# Mutating a helical minibinder against YbeY

The starting design is a 77-residue minibinder that lays two helices against the rRNA maturation RNase YbeY from Thermanaerothrix.

Target sequence: MINLVISPSFESTIPQKVILKSAEAVLLHERKDVDLSIVISDNQELQRLNREFLGHDAPTDVLSFPLGEIDPDTQRLYAGDVIISWEKVVEQAQKSGHSLECELALLVIHGVLHLFGYDHATKDEKQEMWQIQGDILKNLGCDPQILPE

Starting design: MSEIERAEEMFLWRLRHALEIVNNMLREAEEIEDEEEREELEEKAARYAARPLRLYARRFRRDLREARRRQRRQQQQ

Co-folded model of the target and the binder:
Amino acid sequence: MINLVISPSFESTIPQKVILKSAEAVLLHERKDVDLSIVISDNQELQRLNREFLGHDAPTDVLSFPLGEIDPDTQRLYAGDVIISWEKVVEQAQKSGHSLECELALLVIHGVLHLFGYDHATKDEKQEMWQIQGDILKNLGCDPQILPE
Amino acid sequence: MSEIERAEEMFLWRLRHALEIVNNMLREAEEIEDEEEREELEEKAARYAARPLRLYARRFRRDLREARRRQRRQQQQ
């Protein structure tokens, strides 16, 4: 089950179906049957979280907080939470020329892959992660050439 | 900050963040005019609130056990 939480200030502008479709596409591609949450928030909250828990006092577009526990009520694995800055989605879509929908999809895909242990710290890790992101974006009808950073 | 203190702060942050999420969902529901749509969001908020306490507590207990195990090994060396 994918829980979607959107800050009230953004809800009327965000294509919520894109978030669910993108996260489901990652689950299908990775053959994962897990629960997770996607939180849409602002730059201020992501910068605070990045500083306080990851030690980086810098703006960021997406953060992933793995949890990795079995829910005793459902017997399903809860993978964790993905938190995205809507303001960064808008900014990056404008810079790249991508639609808001495709930029949002990219950040959702990126964040969910991080919950599953993908990273881009080394060249080989980056190549694998970017390939998967690109494949999923293409299947969603989006240009796979944009990278979140 | 010790490993134990870090586990405590992460647990508290997750609880505070979960409460903020629930509060935002409930505040949003108050502004929805359509009764069915409002009730759906209220139900989603209730499901979310019931879940993080148990899940976060499980992770917290695991983090504490691992930190204490490492601390005991250091004292035995």
């Amino acid at each position: 089950m994918i829980n979607l939480v959107i800050s009230p200030s953004f809800e009327s502008t965000i294509p919520q179906k894109v978030i669910l479709k993108s996260a489901e596409a990652v689950l299908l591609h990775e053959r994962k049957d897990v629960d997770l949450s996607i939180v849409i928030s602002d730059n201020q909250e992501l910068q605070r979280l990045n500083r306080e828990f990851l030690g980086h006092d810098a703006p960021t577009d997406v953060l992933s907080f793995p949890l990795g526990e079995i829910d005793p009520d459902t017997q399903r694995l809860y993978a964790g939470d993905v938190i995205i800055s809507w303001e960064k989605v808008v900014e990056q879509a404008q810079k790249s020329g991508h639609s808001l929908e495709c930029e949002l999809a990219l950040l959702v895909i990126h964040g969910v892959l991080h919950l599953f242990g993908y990273d881009h710290a080394t060249k080989d890790e980056k190549q694998e992660m970017w390939q998967i992101q690109g494949d999923i974006l293409k299947n969603l009808g989006c240009d796979p050439q944009i990278l979140p950073e | 900050m010790s490993e134990i203190e870090r586990a405590e702060e992460m647990f508290l942050w997750r609880l505070r963040h979960a409460l903020e999420i629930v509060n935002n969902m409930l505040r949003e529901a108050e502004e929805i005019e359509d009764e069915e749509e409002r009730e759906e969001l209220e139900e989603k908020a209730a499901r979310y609130a019931a879940r993080p306490l148990r899940l976060y507590a499980r992770r917290f207990r695991r983090d504490l056990r691992e930190a204490r195990r490492r601390q005991r090994r250091q004292q035995q060396q």

On binder helix 1, M10 and W13 cover a hydrophobic patch formed by target L49, F53, F65 and I83, while I21 rests on target strand residues V5 and V39. On helix 2, L55 and Y56 meet target L67, and several arginines pair with the target's acidic D35, E69, D71 and D73. All structures and binding effects here are computed, and none is measured at the bench.

## 1. E28N

E28N, on helix 1, ranks about level with the starting design, which remains the running best. Binder E28 sits near the like-charged target E11. Asparagine removes that charge, but this candidate cannot be placed reliably on the target, so its contacts are unknown.

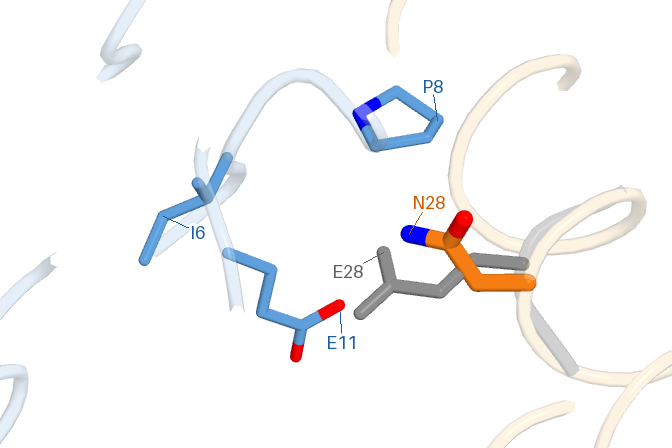
E28N laid onto the earlier pose near target I6, P8 and E11, with the old side chain gray, the new one orange and target residues blue. Dashes in these pictures mark polar contacts in a single prediction; the discussion ignores those that don't recur across predictions.

## 2. Y56K

Y56K, on helix 2, makes little difference to the prediction and is not kept. The tyrosine leans on target L67, whereas lysine only grazes L67, Y78 and D81. A new hydrogen bond from binder H17 to target D81 may offset the lost packing.

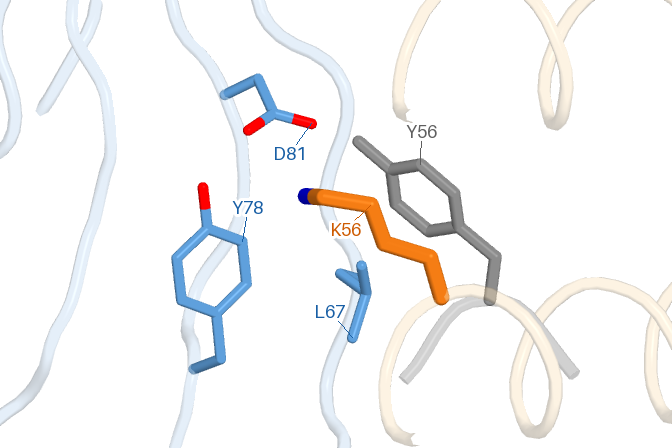
Y56K beside target L67, Y78 and D81.

## 3. L55I

L55I is predicted to bind better and becomes the running best. Isoleucine keeps this helix 2 position against target L67, D71 and Y78 and also reaches E69. On helix 1, W13 gains target V39 and H17 gains V5, suggesting that the differently branched side chain helps seat both helices.

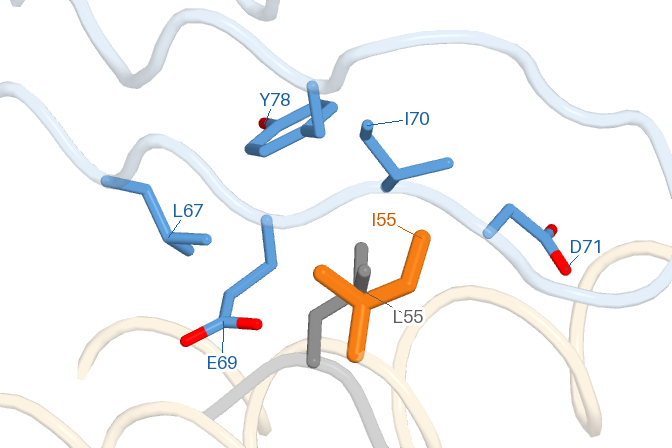
L55I among target L67, E69, D71 and Y78.

## 4. E9P

With E9P, the candidate scores far below the running best and is dropped. Binder E9 touches target F53 and lies near the like-charged E52; the mutant has no dependable placement. Proline lacks a backbone amide hydrogen and probably disrupts helix 1 beside the hydrophobic patch.

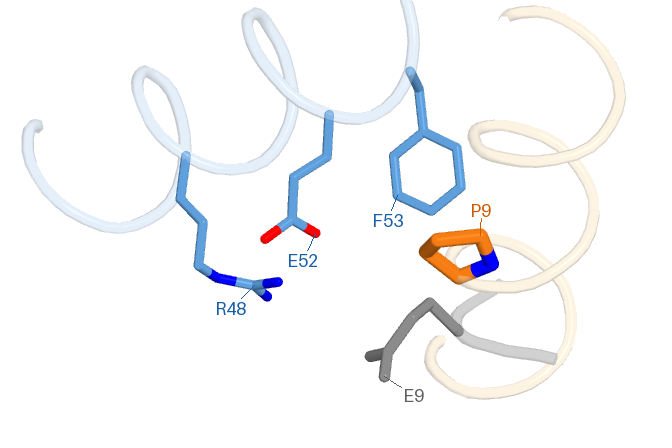
E9P laid onto the earlier pose, near target R48, E52 and F53.

## 5. I21K

I21K comes out ahead in the prediction and is carried forward. Isoleucine lies against target N3 and V5 in the running best. Lysine keeps the V5 contact and adds a hydrogen bond to the L4 backbone, while binder N24 gains one to the target I6 backbone. These bonds may outweigh losses elsewhere, including binder R51's salt bridge to target D35.

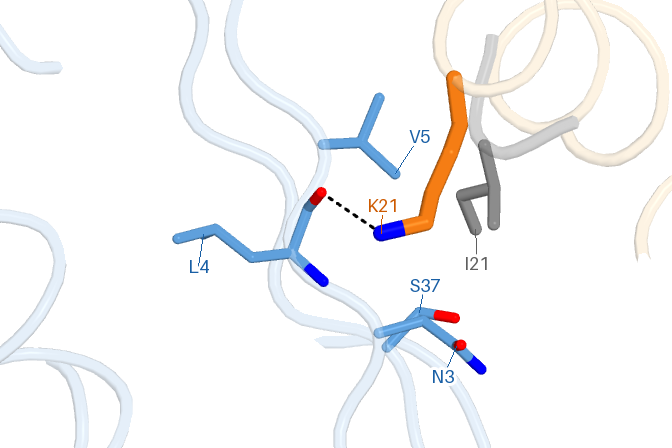
I21K beside target N3, L4, V5 and S37.

## 6. K21V+R62K

K21V+R62K roughly ties with the running best, so neither mutation is adopted here. Binder V21 only brushes target N3 and V5 and cannot form lysine's bond to L4. Binder K62 keeps the salt bridge to target E69 but loses the L67 backbone bond. Restored contacts from binder W13, H17 and R51 may compensate.

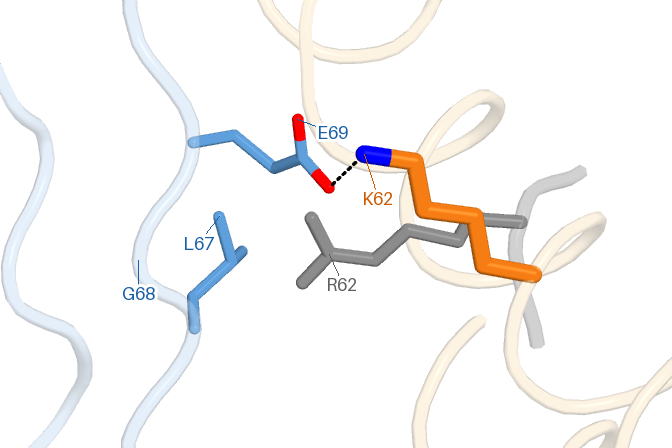
R62K beside target L67, G68 and E69.

## 7. M10R

The modelled interaction gets much weaker with M10R, which is discarded. Binder M10 nestles against target F53 and F65, and the arginine variant cannot be positioned with confidence. A charged group is probably a poor substitute for flexible, nonpolar methionine against these rings.

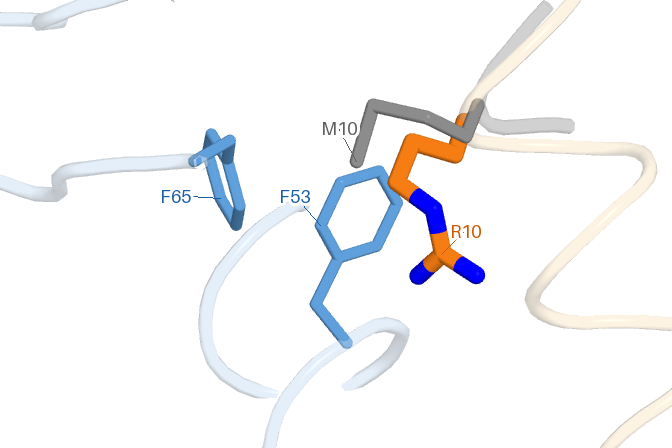
M10R against target F53 and F65.

## 8. R59K

R59K leaves the ranking essentially unchanged and is not retained. Lysine still lies along target L67 and E69, but binder positions 59 and 62 both lose their hydrogen bonds to the L67 backbone. Those bonds appear to contribute little.

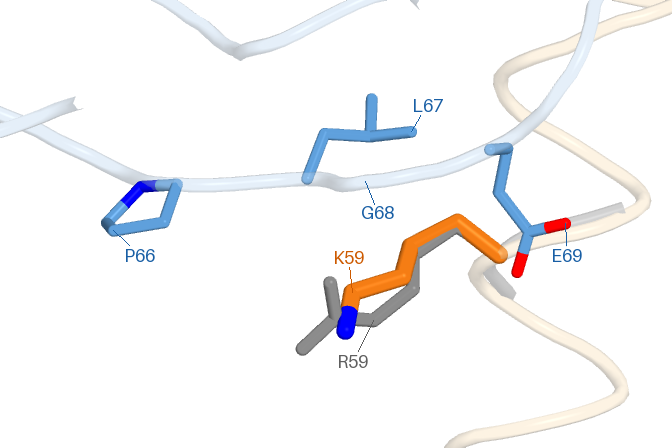
R59K along target P66, L67, G68 and E69.

## 9. E9W+K21E

E9W+K21E ranks far worse, and the running best stands. Beforehand, binder E9 touches target F53 and K21 bonds to the target L4 backbone; afterwards, the binding geometry is uncertain. Tryptophan may crowd the patch, and glutamate cannot donate lysine's hydrogen bond, but their effects cannot be separated.

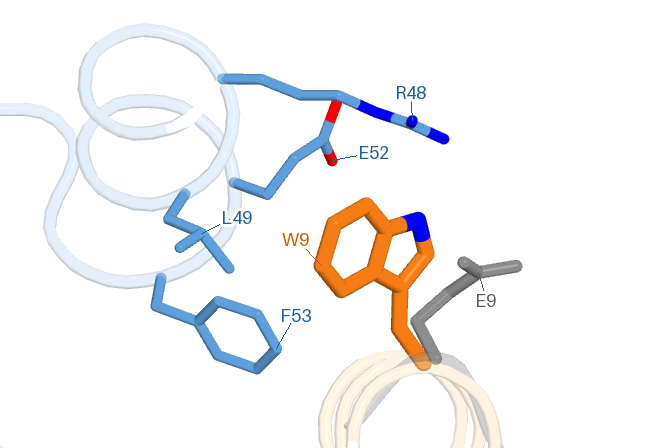
E9W near target R48, L49, E52 and F53.

## 10. R16L+R51L

R16L+R51L falls far behind in the prediction and is set aside. Binder R16 sits near the like-charged target R48, while L16 makes no lasting contact. On helix 2, R51 rests on target Y78, which L51 only skims. These modest changes do not readily explain the large drop, though losing two positive charges against an acidic target may contribute.

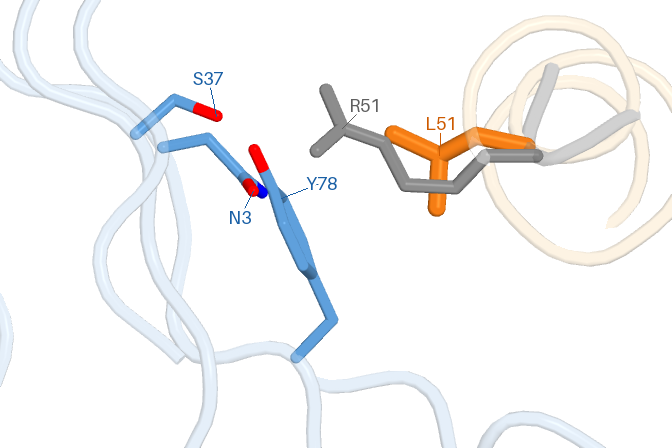
R51L near target N3, S37 and Y78.

## 11. E20V+N24Q

E20V+N24Q scores above the running best, and both mutations are kept. Binder V20 retains glutamate's contact with target V5 but loses P8, and Q24 preserves the hydrogen bond to the target I6 backbone. A nonpolar neighbour may suit V5 better than an acid, although neither mutation is tested alone.

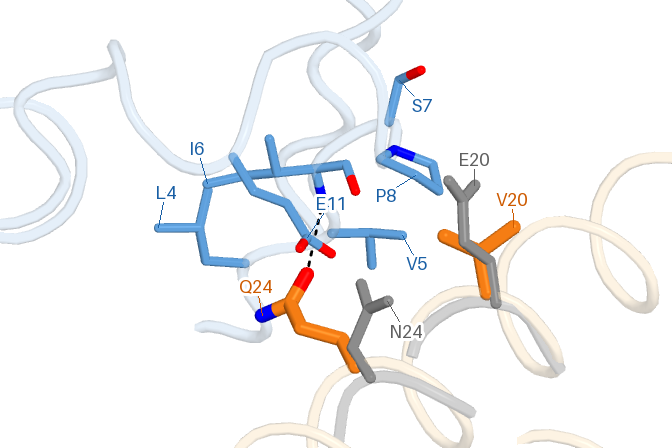
E20V+N24Q along target V5, I6, P8 and their neighbours.

## 12. M1V+M10W+I55Y+Y56S

M1V+M10W+I55Y+Y56S is predicted to bind far worse and goes no further. In the running best, M1 touches target E52, M10 meets F53 and F65, and I55 and Y56 share L67 and Y78. The candidate's own placement is unreliable. Changing side-chain size in both hydrophobic clusters plausibly spoils the fit, but no single mutation can be blamed.

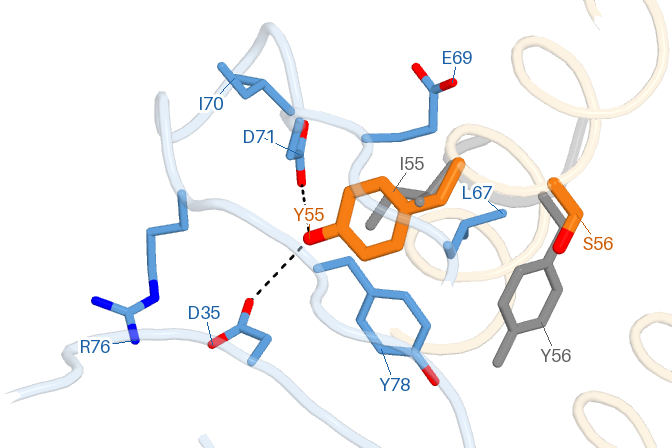
I55Y+Y56S with nearby target residues, including L67, D71 and Y78.

## 13. R6E+R16L+I55F+Y56F

R6E+R16L+I55F+Y56F ranks worse and is not carried forward. Binder E6 still touches target F53, L16 has no persistent partner, and both phenylalanines keep target L67 and Y78, with F55 adding E69. Elsewhere, binder R14 loses its bond to the target P66 backbone, and R54 loses its salt bridge to D71. These shifts or the more negative charge could account for the decline.

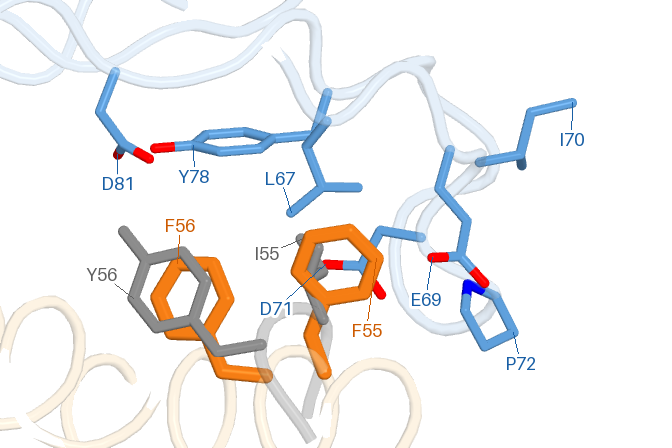
I55F+Y56F among target L67, E69, D71, Y78 and D81.

## 14. E9A+E30D+P52M+R62K

The modelled interaction gets stronger with E9A+E30D+P52M+R62K, the new running best. Binder A9 touches target F53 and removes a negative charge near E52. Binder M52 reaches target Y78, where proline had no stable contact, and may also make helix 2 more regular. Binder position 30 stays off the interface, and K62 keeps the bridge to target E69 while losing the L67 backbone bond. E9A and P52M are plausible contributors, but neither is isolated.

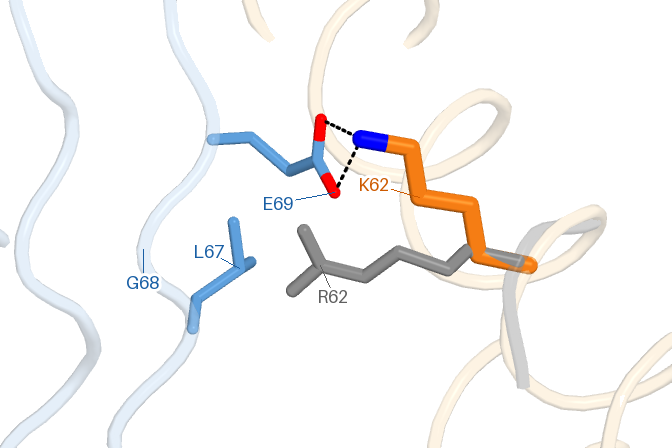
R62K next to target L67, G68 and E69.

## 15. K62S

K62S scores about the same as the running best, so lysine stays. Serine gives up both the packing and the salt bridge with target E69. That pairing seems dispensable, perhaps because binder R58 and R59 also engage E69.

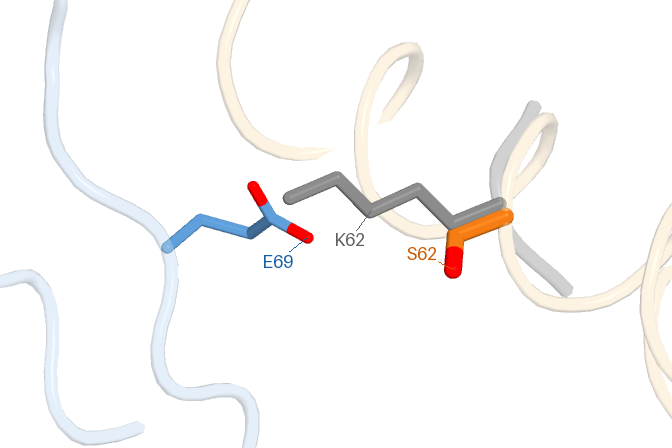
K62S opposite target E69.

## 16. R58K

Predicted binding holds steady with R58K, which is not adopted. Lysine preserves the salt bridge to target E69 and trades arginine's contact with P72 for a hydrogen bond to the I70 backbone. Either basic side chain appears to suit this acidic stretch.

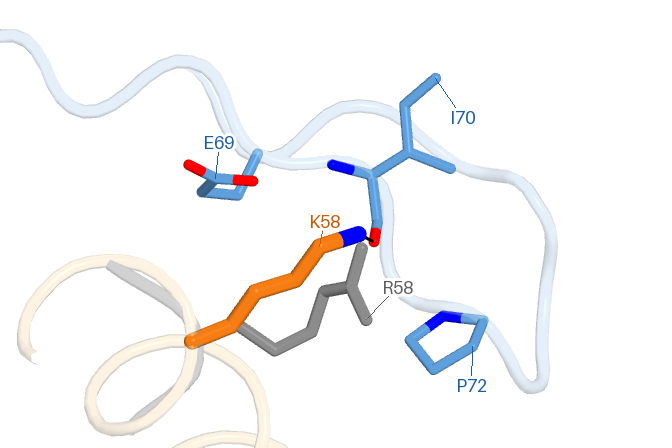
R58K beside target E69, I70 and P72.

## 17. R16K

R16K comes out about even in the prediction, leaving the running best in place. Both side chains form a salt bridge with target E45 while lying near the like-charged R48, so the local charge balance is probably unchanged.

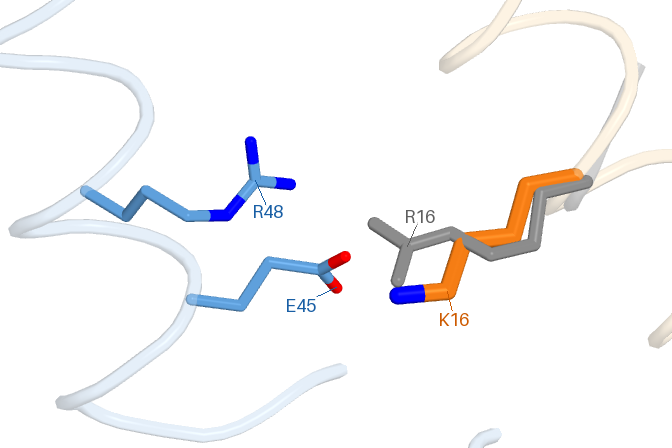
R16K near target E45 and R48.

## 18. M10V+R54K+I55Y+R58Y

M10V+R54K+I55Y+R58Y scores far below the running best and is rejected. The shorter binder V10 holds target F53 but loses F65. Binder K54 keeps its bridges to target D71 and D73 without the P72 contact, and Y58 touches E69 but cannot form a salt bridge. Binder Y55 adds target E69 and a bond to the R76 backbone. The losses may outweigh these gains, though their individual shares are unknown.

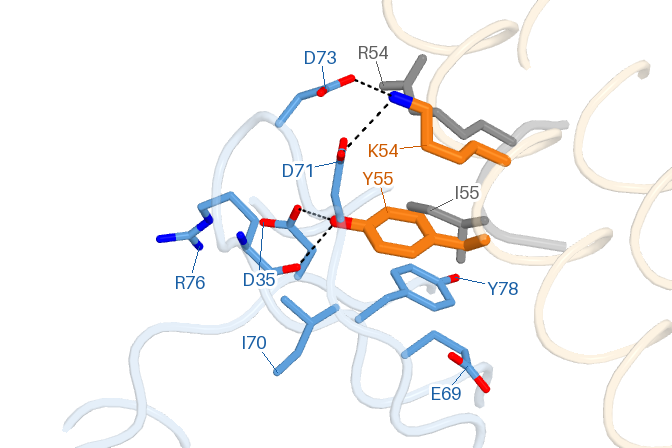
I55Y+R54K with target residues including D71, D73, R76 and Y78.

## The final design

The overall best is candidate 14, which carries E9A+E20V+I21K+N24Q+E30D+P52M+L55I+R62K. It is predicted to bind far better than the starting design, and its interface is modelled with confidence.

Final sequence: MSEIERAEAMFLWRLRHALVKVNQMLREADEIEDEEEREELEEKAARYAARMLRIYARRFRKDLREARRRQRRQQQQ

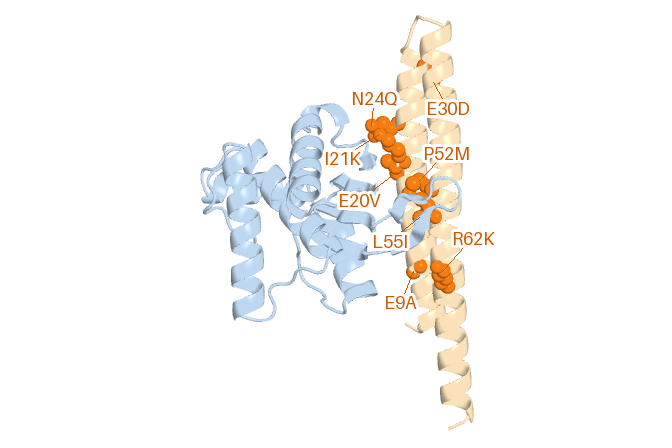
The final complex, with the target pale blue, the binder pale orange and side chains that differ from the start as orange spheres.

## What this target wants from a binder

The predictions favor two hydrophobic anchors. On helix 1, M10 and W13 cover target L49, F53, F65 and I83, with a small alanine alongside at position 9. On helix 2, isoleucine outranks leucine at 55 against target L67 and Y78, flanked by M52 and the more tolerant position 56. Along the target's first strand, the favored design combines nonpolar V20 with K21, which can reach the backbone.

Positive charge appears to suit the acidic surroundings: binder R14 pairs with target D81, R16 with E45, R54 with D71 and D73, and R58 and R59 with E69. Lysine does about as well as arginine at 16, 58 or 59, and the charge at 62 is optional.

The clearest things to avoid in the binder are proline at 9 and arginine at 10. Other replacements of M10, aromatic residues at 55, R16L and the pair E9W+K21E also appear only in candidates predicted to bind worse, though that evidence comes from combined mutations.